# Tuning a minibinder against HypA

The target was HypA, a hydrogenase maturation factor from a Marinimicrobia bacterium, and the starting design was a 94-residue minibinder. All structures and binding effects here were computed, not measured, and may be mistaken.

Target sequence: MHELTIAKNIVEIVEEEVEKIGNVIKVKEIYFKAGALNAVIPESLIFSFDIVKSESKILREAVLKFEEIPIKIKCNNCDYEGILKVPEFFCPECGSTKLDVLYGKEMYVERIIVEEEKDGDKNSQESFGSK

Starting design: MERLIAIARRALEELGDGRIVSISAEREELEDGVAYALETSYLPKERNAKGEAVYDFFVFPIRESELERISDEELLRRYREFVERERERLRRRQ

Here is the predicted structure of the unmutated complex.
């Protein structure tokens, strides 16, 4: 459910970006990252993505690469700024629970790798269903 | 938001090794103020070892209160450093 919705959003975002790039034959790889607070289950996300991508000619061969990013906080008691390795919300320097979460809920595509139409020696006239 | 977009365009044009594909900014109201996410995408001219294009996205956050305090020159400096860090980080990944 959660991962299926994320997978659908990834496909939509990448298809939109591919249109902006132009001349893309297919997407080879997608680098996606999400903060740990999203509680993404990697195997579920990859499974959902493999289902959703099958309806997209430009994405059907794409491999999704997922990275979880640790939670980053700022302590309002001692000005510590750093990573929480676990989702226990107290400052590792002073023990305060007065924390601002700076990073941990974000998710986004950070890179895609694409195969382009070749324009080098002659015009490419083939379009393999960019829709 | 026009100021953020202009700064990003200047910084990315200075790179000179690719094409700016898109620049946009998202405004978010938080409990303690307003923040912007400057979203840019960039396509380097250089292809990877397989001849594939590597298309990168950069998401730069900044609070409205901070944006109002700092000069265009300081904002440009911060964005340049951010992009340099992100490009270096992405270069290390396979």

The binder laid its third strand alongside a strand of the target, with backbone hydrogen bonds from its Ala53, Tyr55 and Phe57 to the target's Val114, Ile112 and Glu110. On one side, binder strands met a target helix bearing Glu17, Lys20 and Ile21. On the other, the binder's third helix covered the target's Tyr31, Glu110 and Arg111. A binder loop reached the target's Lys28 and Glu116.

Each candidate added mutations to the current lead, the best design so far. Mutations always refer to the binder, and the residues they contact belong to the target.

## Candidate 1

Val21Tyr changed a first-strand residue resting against the target's Lys20 and Ile21. On the pairing strand, Tyr55Arg removed a ring that hydrogen-bonded to Glu17 and touched Ile21 and Ile112, while Phe57Glu removed one spanning Glu17 and Val109 through Ile112.

Predicted affinity stood about level with the starting design, which remained the lead. The binder shifted, though Tyr21 kept the valine's contacts. Arg55 formed a salt bridge with Glu17, but Glu57 put a negative charge near that same residue and covered less surface. These effects may have cancelled.

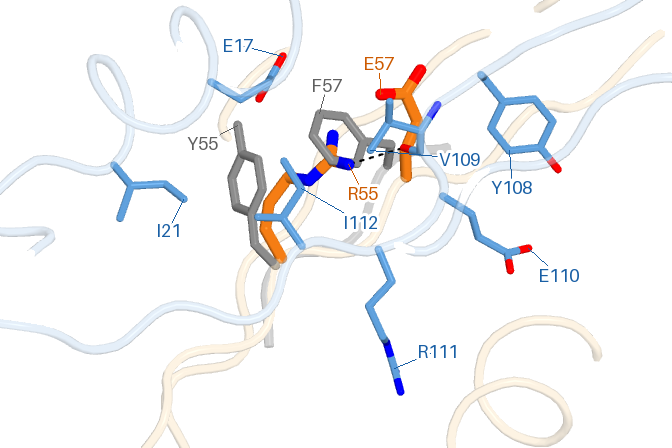
Tyr55Arg and Phe57Glu near the target's Glu17, Ile21 and Tyr108 through Ile112, with old side chains gray, new ones orange and target residues blue. In every panel, a dashed line is a polar contact in that particular model; the description keeps to bonds found in a majority of the models.

## Candidate 2

Ala53Arg lengthened a pairing-strand residue touching Glu116, and Tyr55Leu replaced the ring by Glu17, Ile21 and Ile112. Arg93Phe removed a third-helix arginine that lay against Tyr31 and formed salt bridges with Glu67 and Glu110.

The predicted binding outlook was positive, and this became the current lead. Arg53 added a salt bridge to Glu116. Leu55 kept its contact with Ile112, the binder's Ser22 now hydrogen-bonded to Glu17, and Phe93 only grazed Arg111. The new charge pair plausibly helped, but no mutation was tested alone.

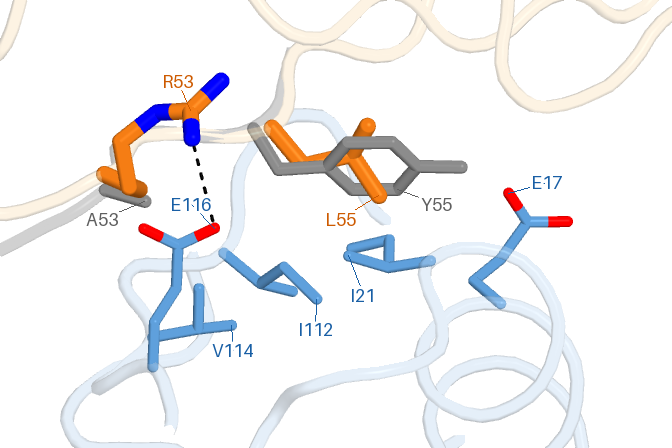
Tyr55Leu and Ala53Arg with the target's Glu17, Ile21, Ile112, Val114 and Glu116.

## Candidate 3

Glu52Arg reversed the charge of a loop residue that touched Ile113 and formed a salt bridge with Lys28. Asp56Glu lengthened the pairing strand's acidic partner for Arg111.

The pair was a large predicted loss, and no reliable arrangement of the complex emerged. An arginine facing Lys28 could turn attraction into repulsion, although the longer acid at 56 may also have fitted poorly.

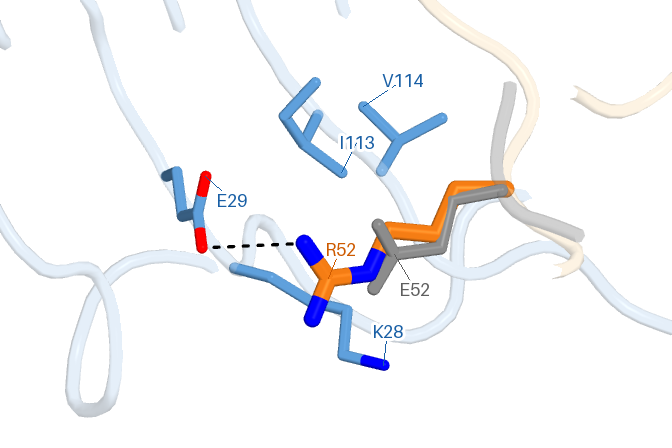
Glu52Arg with the target's Lys28, Glu29, Ile113 and Val114.

## Candidate 4

Leu12Met altered a first-helix residue with no lasting target contact. Phe57Ile replaced the ring lying across Glu17 and Val109 through Ile112.

Introducing these brought no real shift in predicted binding, so the lead stayed. Met12 remained out of contact. Ile57 lost Arg111 and Ile112 but kept Glu17, Val109 and the backbone bond to Glu110, suggesting that the ring's full reach was dispensable.

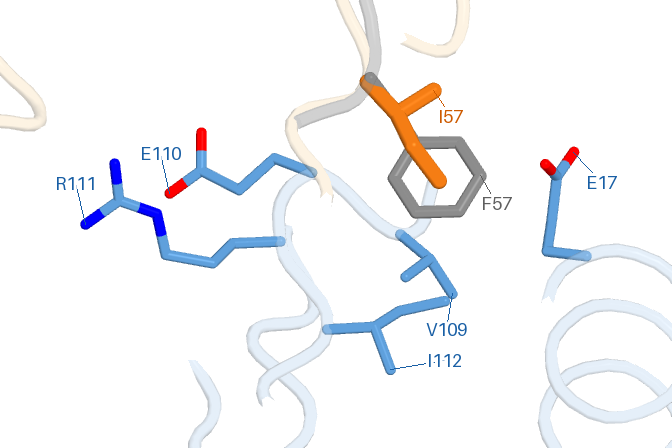
Phe57Ile with the target's Glu17 and Val109 through Ile112.

## Candidate 5

Arg19Ile removed a first-strand arginine that touched the target's Ile21 and hydrogen-bonded to the backbone there and at Lys20. Pro44Tyr changed a second-strand residue with no regular target contact.

These mutations favored binding in the prediction, and the candidate became the current lead. Neither new residue held on to the target, so their contacts do not explain the gain. Elsewhere, the binder's Phe93 reached Ile113 and its Arg89 settled against Glu110, while some other contacts faded. Isoleucine and tyrosine both suit strands, so the benefit may have come through the binder's own fold.

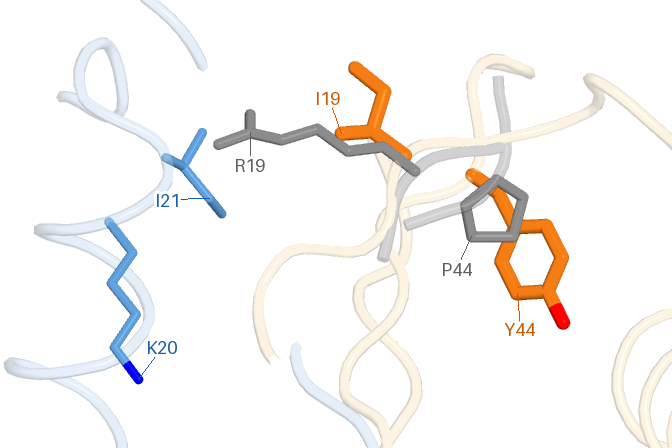
Arg19Ile and Pro44Tyr with the target's Lys20 and Ile21.

## Candidate 6

In the loop, Arg47Glu and Glu52Tyr replaced the salt-bridge partners of Glu116 and Lys28, respectively. Phe93Tyr added a hydroxyl to the ring now nestled against Tyr31, Arg111 and Ile113.

This binder was predicted to be far looser than the current lead and could not be placed with confidence. Removing the loop's charge pairing, and turning an acid toward Glu116, was a plausible cause, though Tyr93 may have contributed.

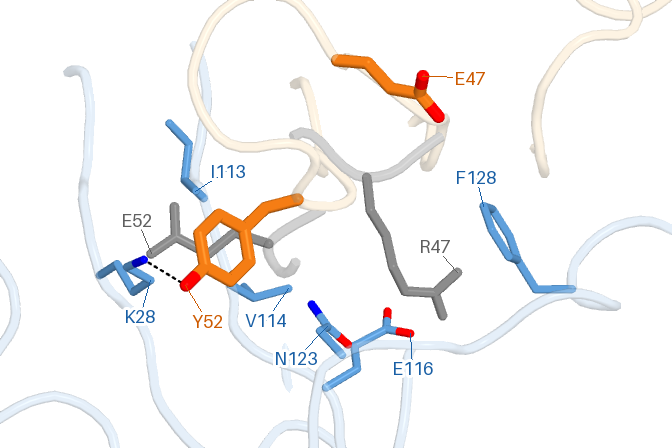
Glu52Tyr and Arg47Glu with the target's Lys28, Ile113, Val114 and Glu116.

## Candidate 7

Ala49Leu enlarged a loop residue lacking steady target contact. Arg53Ile removed a salt-bridge partner of Glu116, and Phe93Trp enlarged the ring against Tyr31, Arg111 and Ile113.

Predicted affinity fell far below that of the current lead. Leu49 stayed clear of the target. Ile53 kept the backbone bond to Val114, but Glu116 lost its salt bridges to both this position and the binder's Arg47. Trp93 hydrogen-bonded to Glu110 while leaving Arg111 and Ile113. Either site could have accounted for the drop.

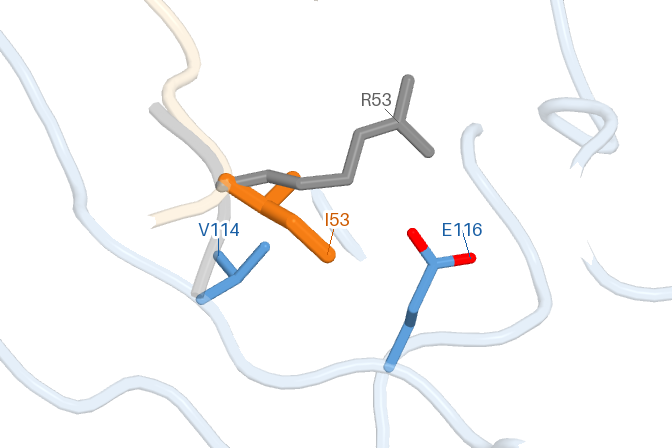
Arg53Ile with the target's Val114 and Glu116.

## Candidate 8

Ala49Gln changed the same loop position, away from the target. Leu55Phe put a ring where leucine touched the target's Ile21 and Ile112.

The computed outlook for binding was negative. Gln49 found no partner, while Phe55 kept the leucine's contacts and added Glu17 and Val18. Those contacts offer no clear explanation. The ring may have crowded the space between the target's helix and strand, or the loop mutation may have carried the cost.

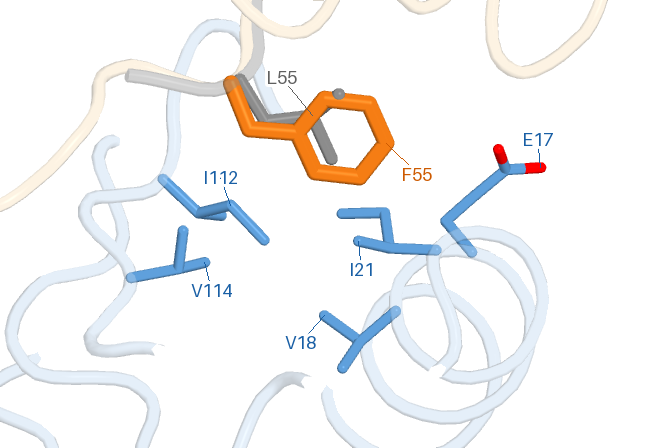
Leu55Phe with the target's Glu17, Val18, Ile21, Ile112 and Val114.

## Candidate 9

Leu55Lys introduced a charge beside the target's Ile21 and Ile112. Leu90Arg changed a third-helix residue that only brushed Arg111.

Together they were a predicted loss for binding. Lys55 formed a salt bridge with Glu17, and Arg90 with Glu110. However, the binder shifted, and its Ser22 and Ser41 lost their hydrogen bonds to Glu17. The new charge pairs apparently did not repay the disruption.

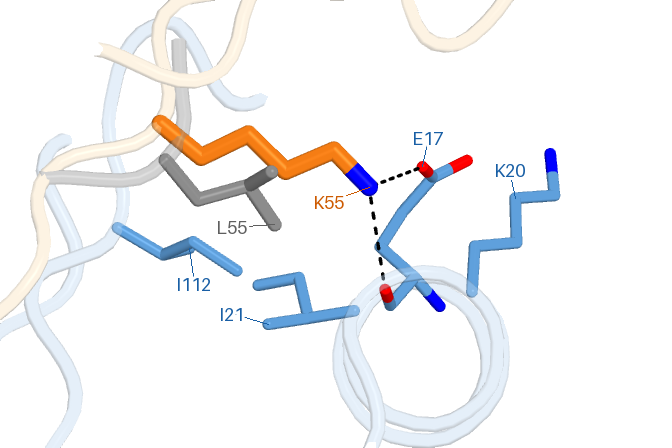
Leu55Lys with the target's Glu17, Lys20, Ile21 and Ile112.

## Candidate 10

Arg47Met removed the loop's salt bridge to Glu116. Phe57Lys replaced the ring touching Glu17, Val109, Glu110 and Ile112.

With these came a decline in predicted binding. Met47 hardly reached Glu116. Lys57 paired with Glu17 but lost Ile112, and the binder's Ser22 let go of Glu17. Since position 57 had tolerated other residues, the missing loop salt bridge was a reasonable suspect.

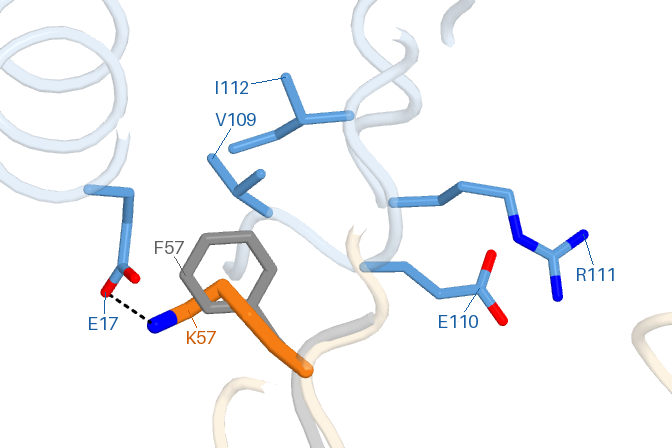
Phe57Lys with the target's Glu17 and Val109 through Ile112.

## Candidate 11

Val21His changed the residue against the target's Lys20 and Ile21. Asp56Pro removed the salt bridge to Arg111, and Leu90Phe enlarged a side chain grazing that arginine.

The combination strongly disfavored binding in the model. His21 lost Lys20, and Pro56 made only slight contact. Phe90 lay against Glu110 and Arg111, but the binder's Phe93 left Tyr31. Proline offers neither a charge nor a backbone NH, so it probably suited the pairing strand poorly.

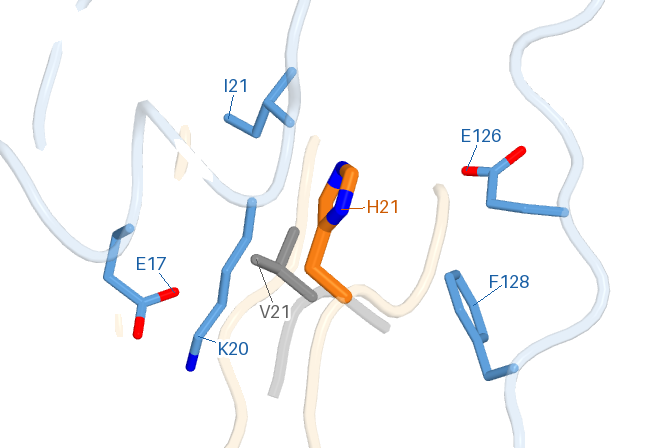
Val21His with the target's Glu17, Lys20 and Ile21.

## Candidate 12

Glu52Lys reversed the charge facing Lys28. Phe93Leu trimmed the side chain against Tyr31, Arg111 and Ile113.

This candidate was expected to bind much more loosely than the current lead, and its position on the target was uncertain. Arginine, tyrosine and lysine at 52 had now all accompanied that result. This suggested that Lys28 needed an acidic partner, though each candidate carried other mutations.

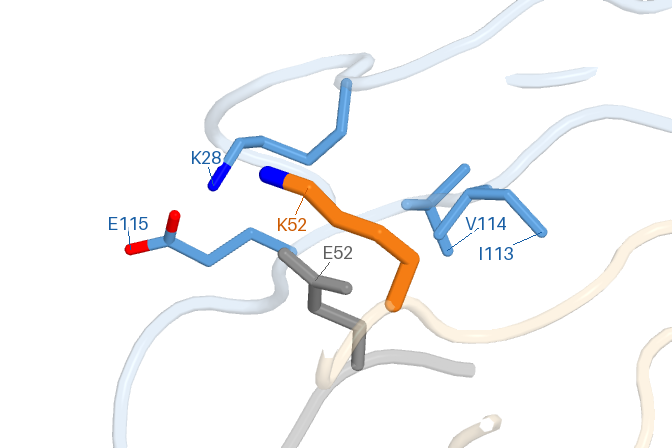
Glu52Lys, laid onto the earlier design's pose, with the target's Lys28, Ile113, Val114 and Glu115.

## Candidate 13

Val21Ile slightly enlarged the residue by the target's Lys20 and Ile21, and Arg53Leu removed a charge paired with Glu116. Arg89Trp replaced a third-helix arginine that bridged to Glu110 while sitting near the like-charged Arg111.

Modelled affinity landed far below the current lead's. The binder's new Ile21 kept the valine's contacts, and Leu53 kept its backbone bond. Neither Leu53 nor Trp89 could form a salt bridge, and Trp89 scarcely met the target. The binder's Phe93 also lost its contacts, suggesting that the third helix had loosened.

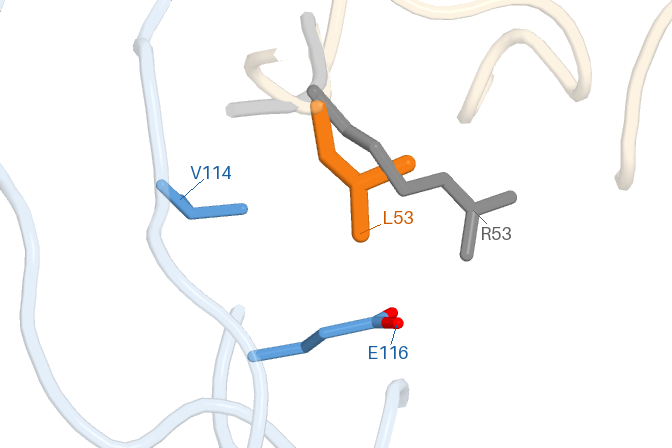
Arg53Leu with the target's Val114 and Glu116.

## Candidate 14

Val21Ile again changed the residue by the target's Lys20 and Ile21, now with Arg47Asn, which replaced the loop's partner for Glu116.

The predicted outlook for binding was unfavorable. The isoleucine preserved the local contacts, but Asn47 lost touch with the target. The binder shifted, and its Glu52 left Lys28, while its Tyr44 and Glu46 picked up Arg111. Arg47 may therefore have helped hold the whole loop in place.

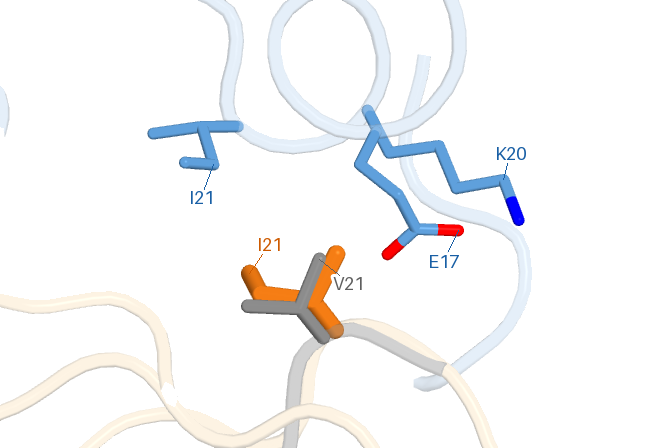
Val21Ile with the target's Glu17, Lys20 and Ile21.

## Candidate 15

Arg53Ile removed the charge beside Glu116, and Phe57Tyr added a hydroxyl to the ring by Glu17, Val109, Glu110 and Ile112. Phe93Met replaced the ring against Tyr31, Arg111 and Ile113.

The trio was a large computed loss for binding and yielded no dependable model of the complex. The cause could not be isolated, but every replacement of Arg53 or Phe93 so far had accompanied a steep drop.

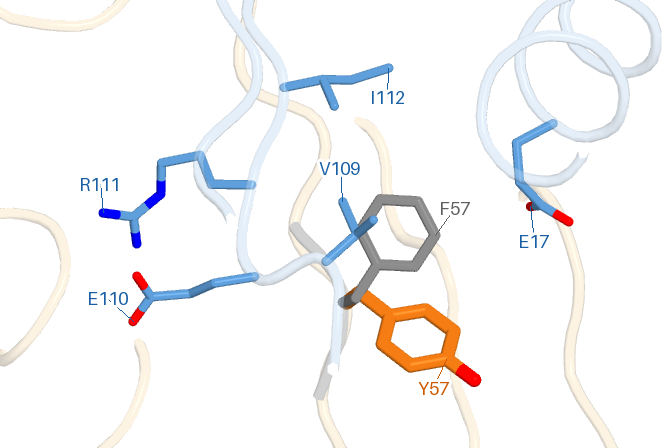
Phe57Tyr, laid onto the earlier design's pose, with the target's Glu17 and Val109 through Ile112.

## Candidate 16

Leu55Tyr restored the original residue beside the target's Ile21 and Ile112. Leu90Phe enlarged the light contact with Arg111, and Phe93Gln put a polar side chain where the ring met Tyr31, Arg111 and Ile113.

Making these changes brought a sharp decline in predicted binding. Tyr55 regained its hydrogen bond to Glu17 as the binder's Ser22 lost its own. Phe90 rested against Arg111, but Gln93 merely skimmed Glu110. Leaving the patch around Tyr31 and Ile113 uncovered probably hurt.

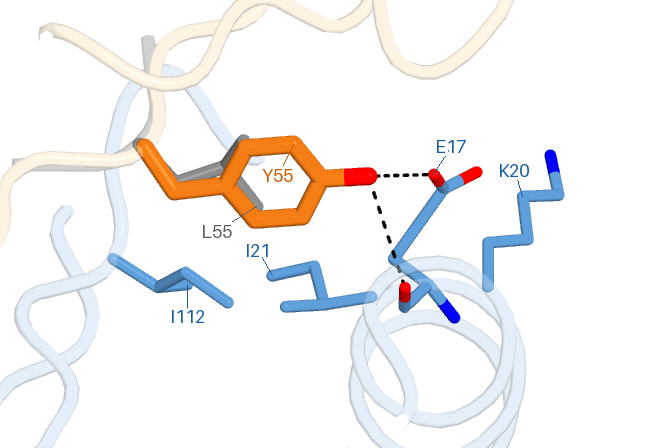
Leu55Tyr with the target's Glu17, Lys20, Ile21 and Ile112.

## Candidate 17

Leu55Phe enlarged the residue against the target's Ile21 and Ile112, while Asp56Tyr replaced the acid paired with Arg111.

The pair was predicted to disfavor binding strongly, and the binder had no trustworthy placement. Phe55 had accompanied a milder loss in candidate 8, so losing the aspartate may have deepened this one.

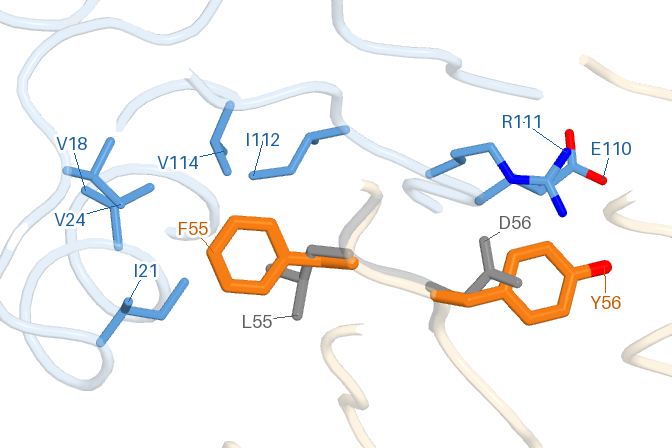
Leu55Phe and Asp56Tyr, laid onto the earlier design's pose, with target residues including Ile21, Arg111 and Ile112.

## What this target wants

Candidate 5 was the best design overall, carrying Arg19Ile, Pro44Tyr, Ala53Arg, Tyr55Leu and Arg93Phe. It was predicted to bind far better than the start, with a confidently modelled interface.

Final design: MERLIAIARRALEELGDGIIVSISAEREELEDGVAYALETSYLYKERNAKGERVLDFFVFPIRESELERISDEELLRRYREFVERERERLRRFQ

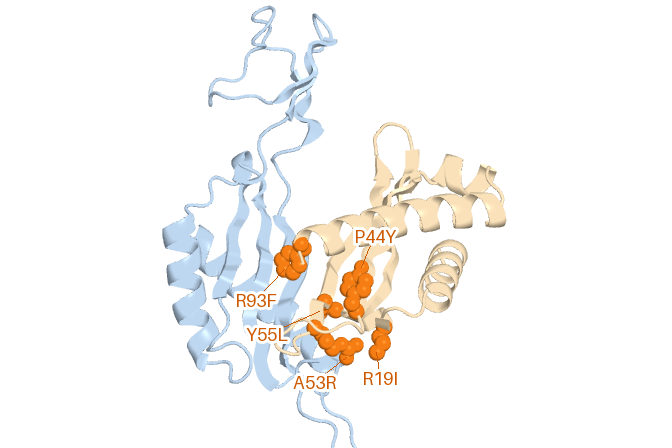
The final complex, with the target pale blue, the binder pale orange and side chains that differ from the start as orange spheres.

Because mutations came in groups, individual preferences remain inferences. The predictions favored a binder strand paired through positions 53, 55 and 57 with the target's Val114, Ile112 and Glu110, surrounded by matched charges. Binder Arg47 and Arg53 met Glu116, Glu52 met Lys28, Asp56 met Arg111, and Arg89 met Glu110.

For the nonpolar contacts, they favored leucine at binder position 55, against the target's Ile21 and Ile112, and phenylalanine at 93, against Tyr31, Arg111 and Ile113. Position 57 was more forgiving, with isoleucine doing about as well as phenylalanine. The binder's Ser22 and Ser41 supplied hydrogen bonds to Glu17.

The predictions argued against removing or reversing those charges, putting proline in the pairing strand, enlarging positions 55 or 90, or replacing Phe93. Extra contacts and new salt bridges were no guarantee of better predicted binding, especially when established ones were lost.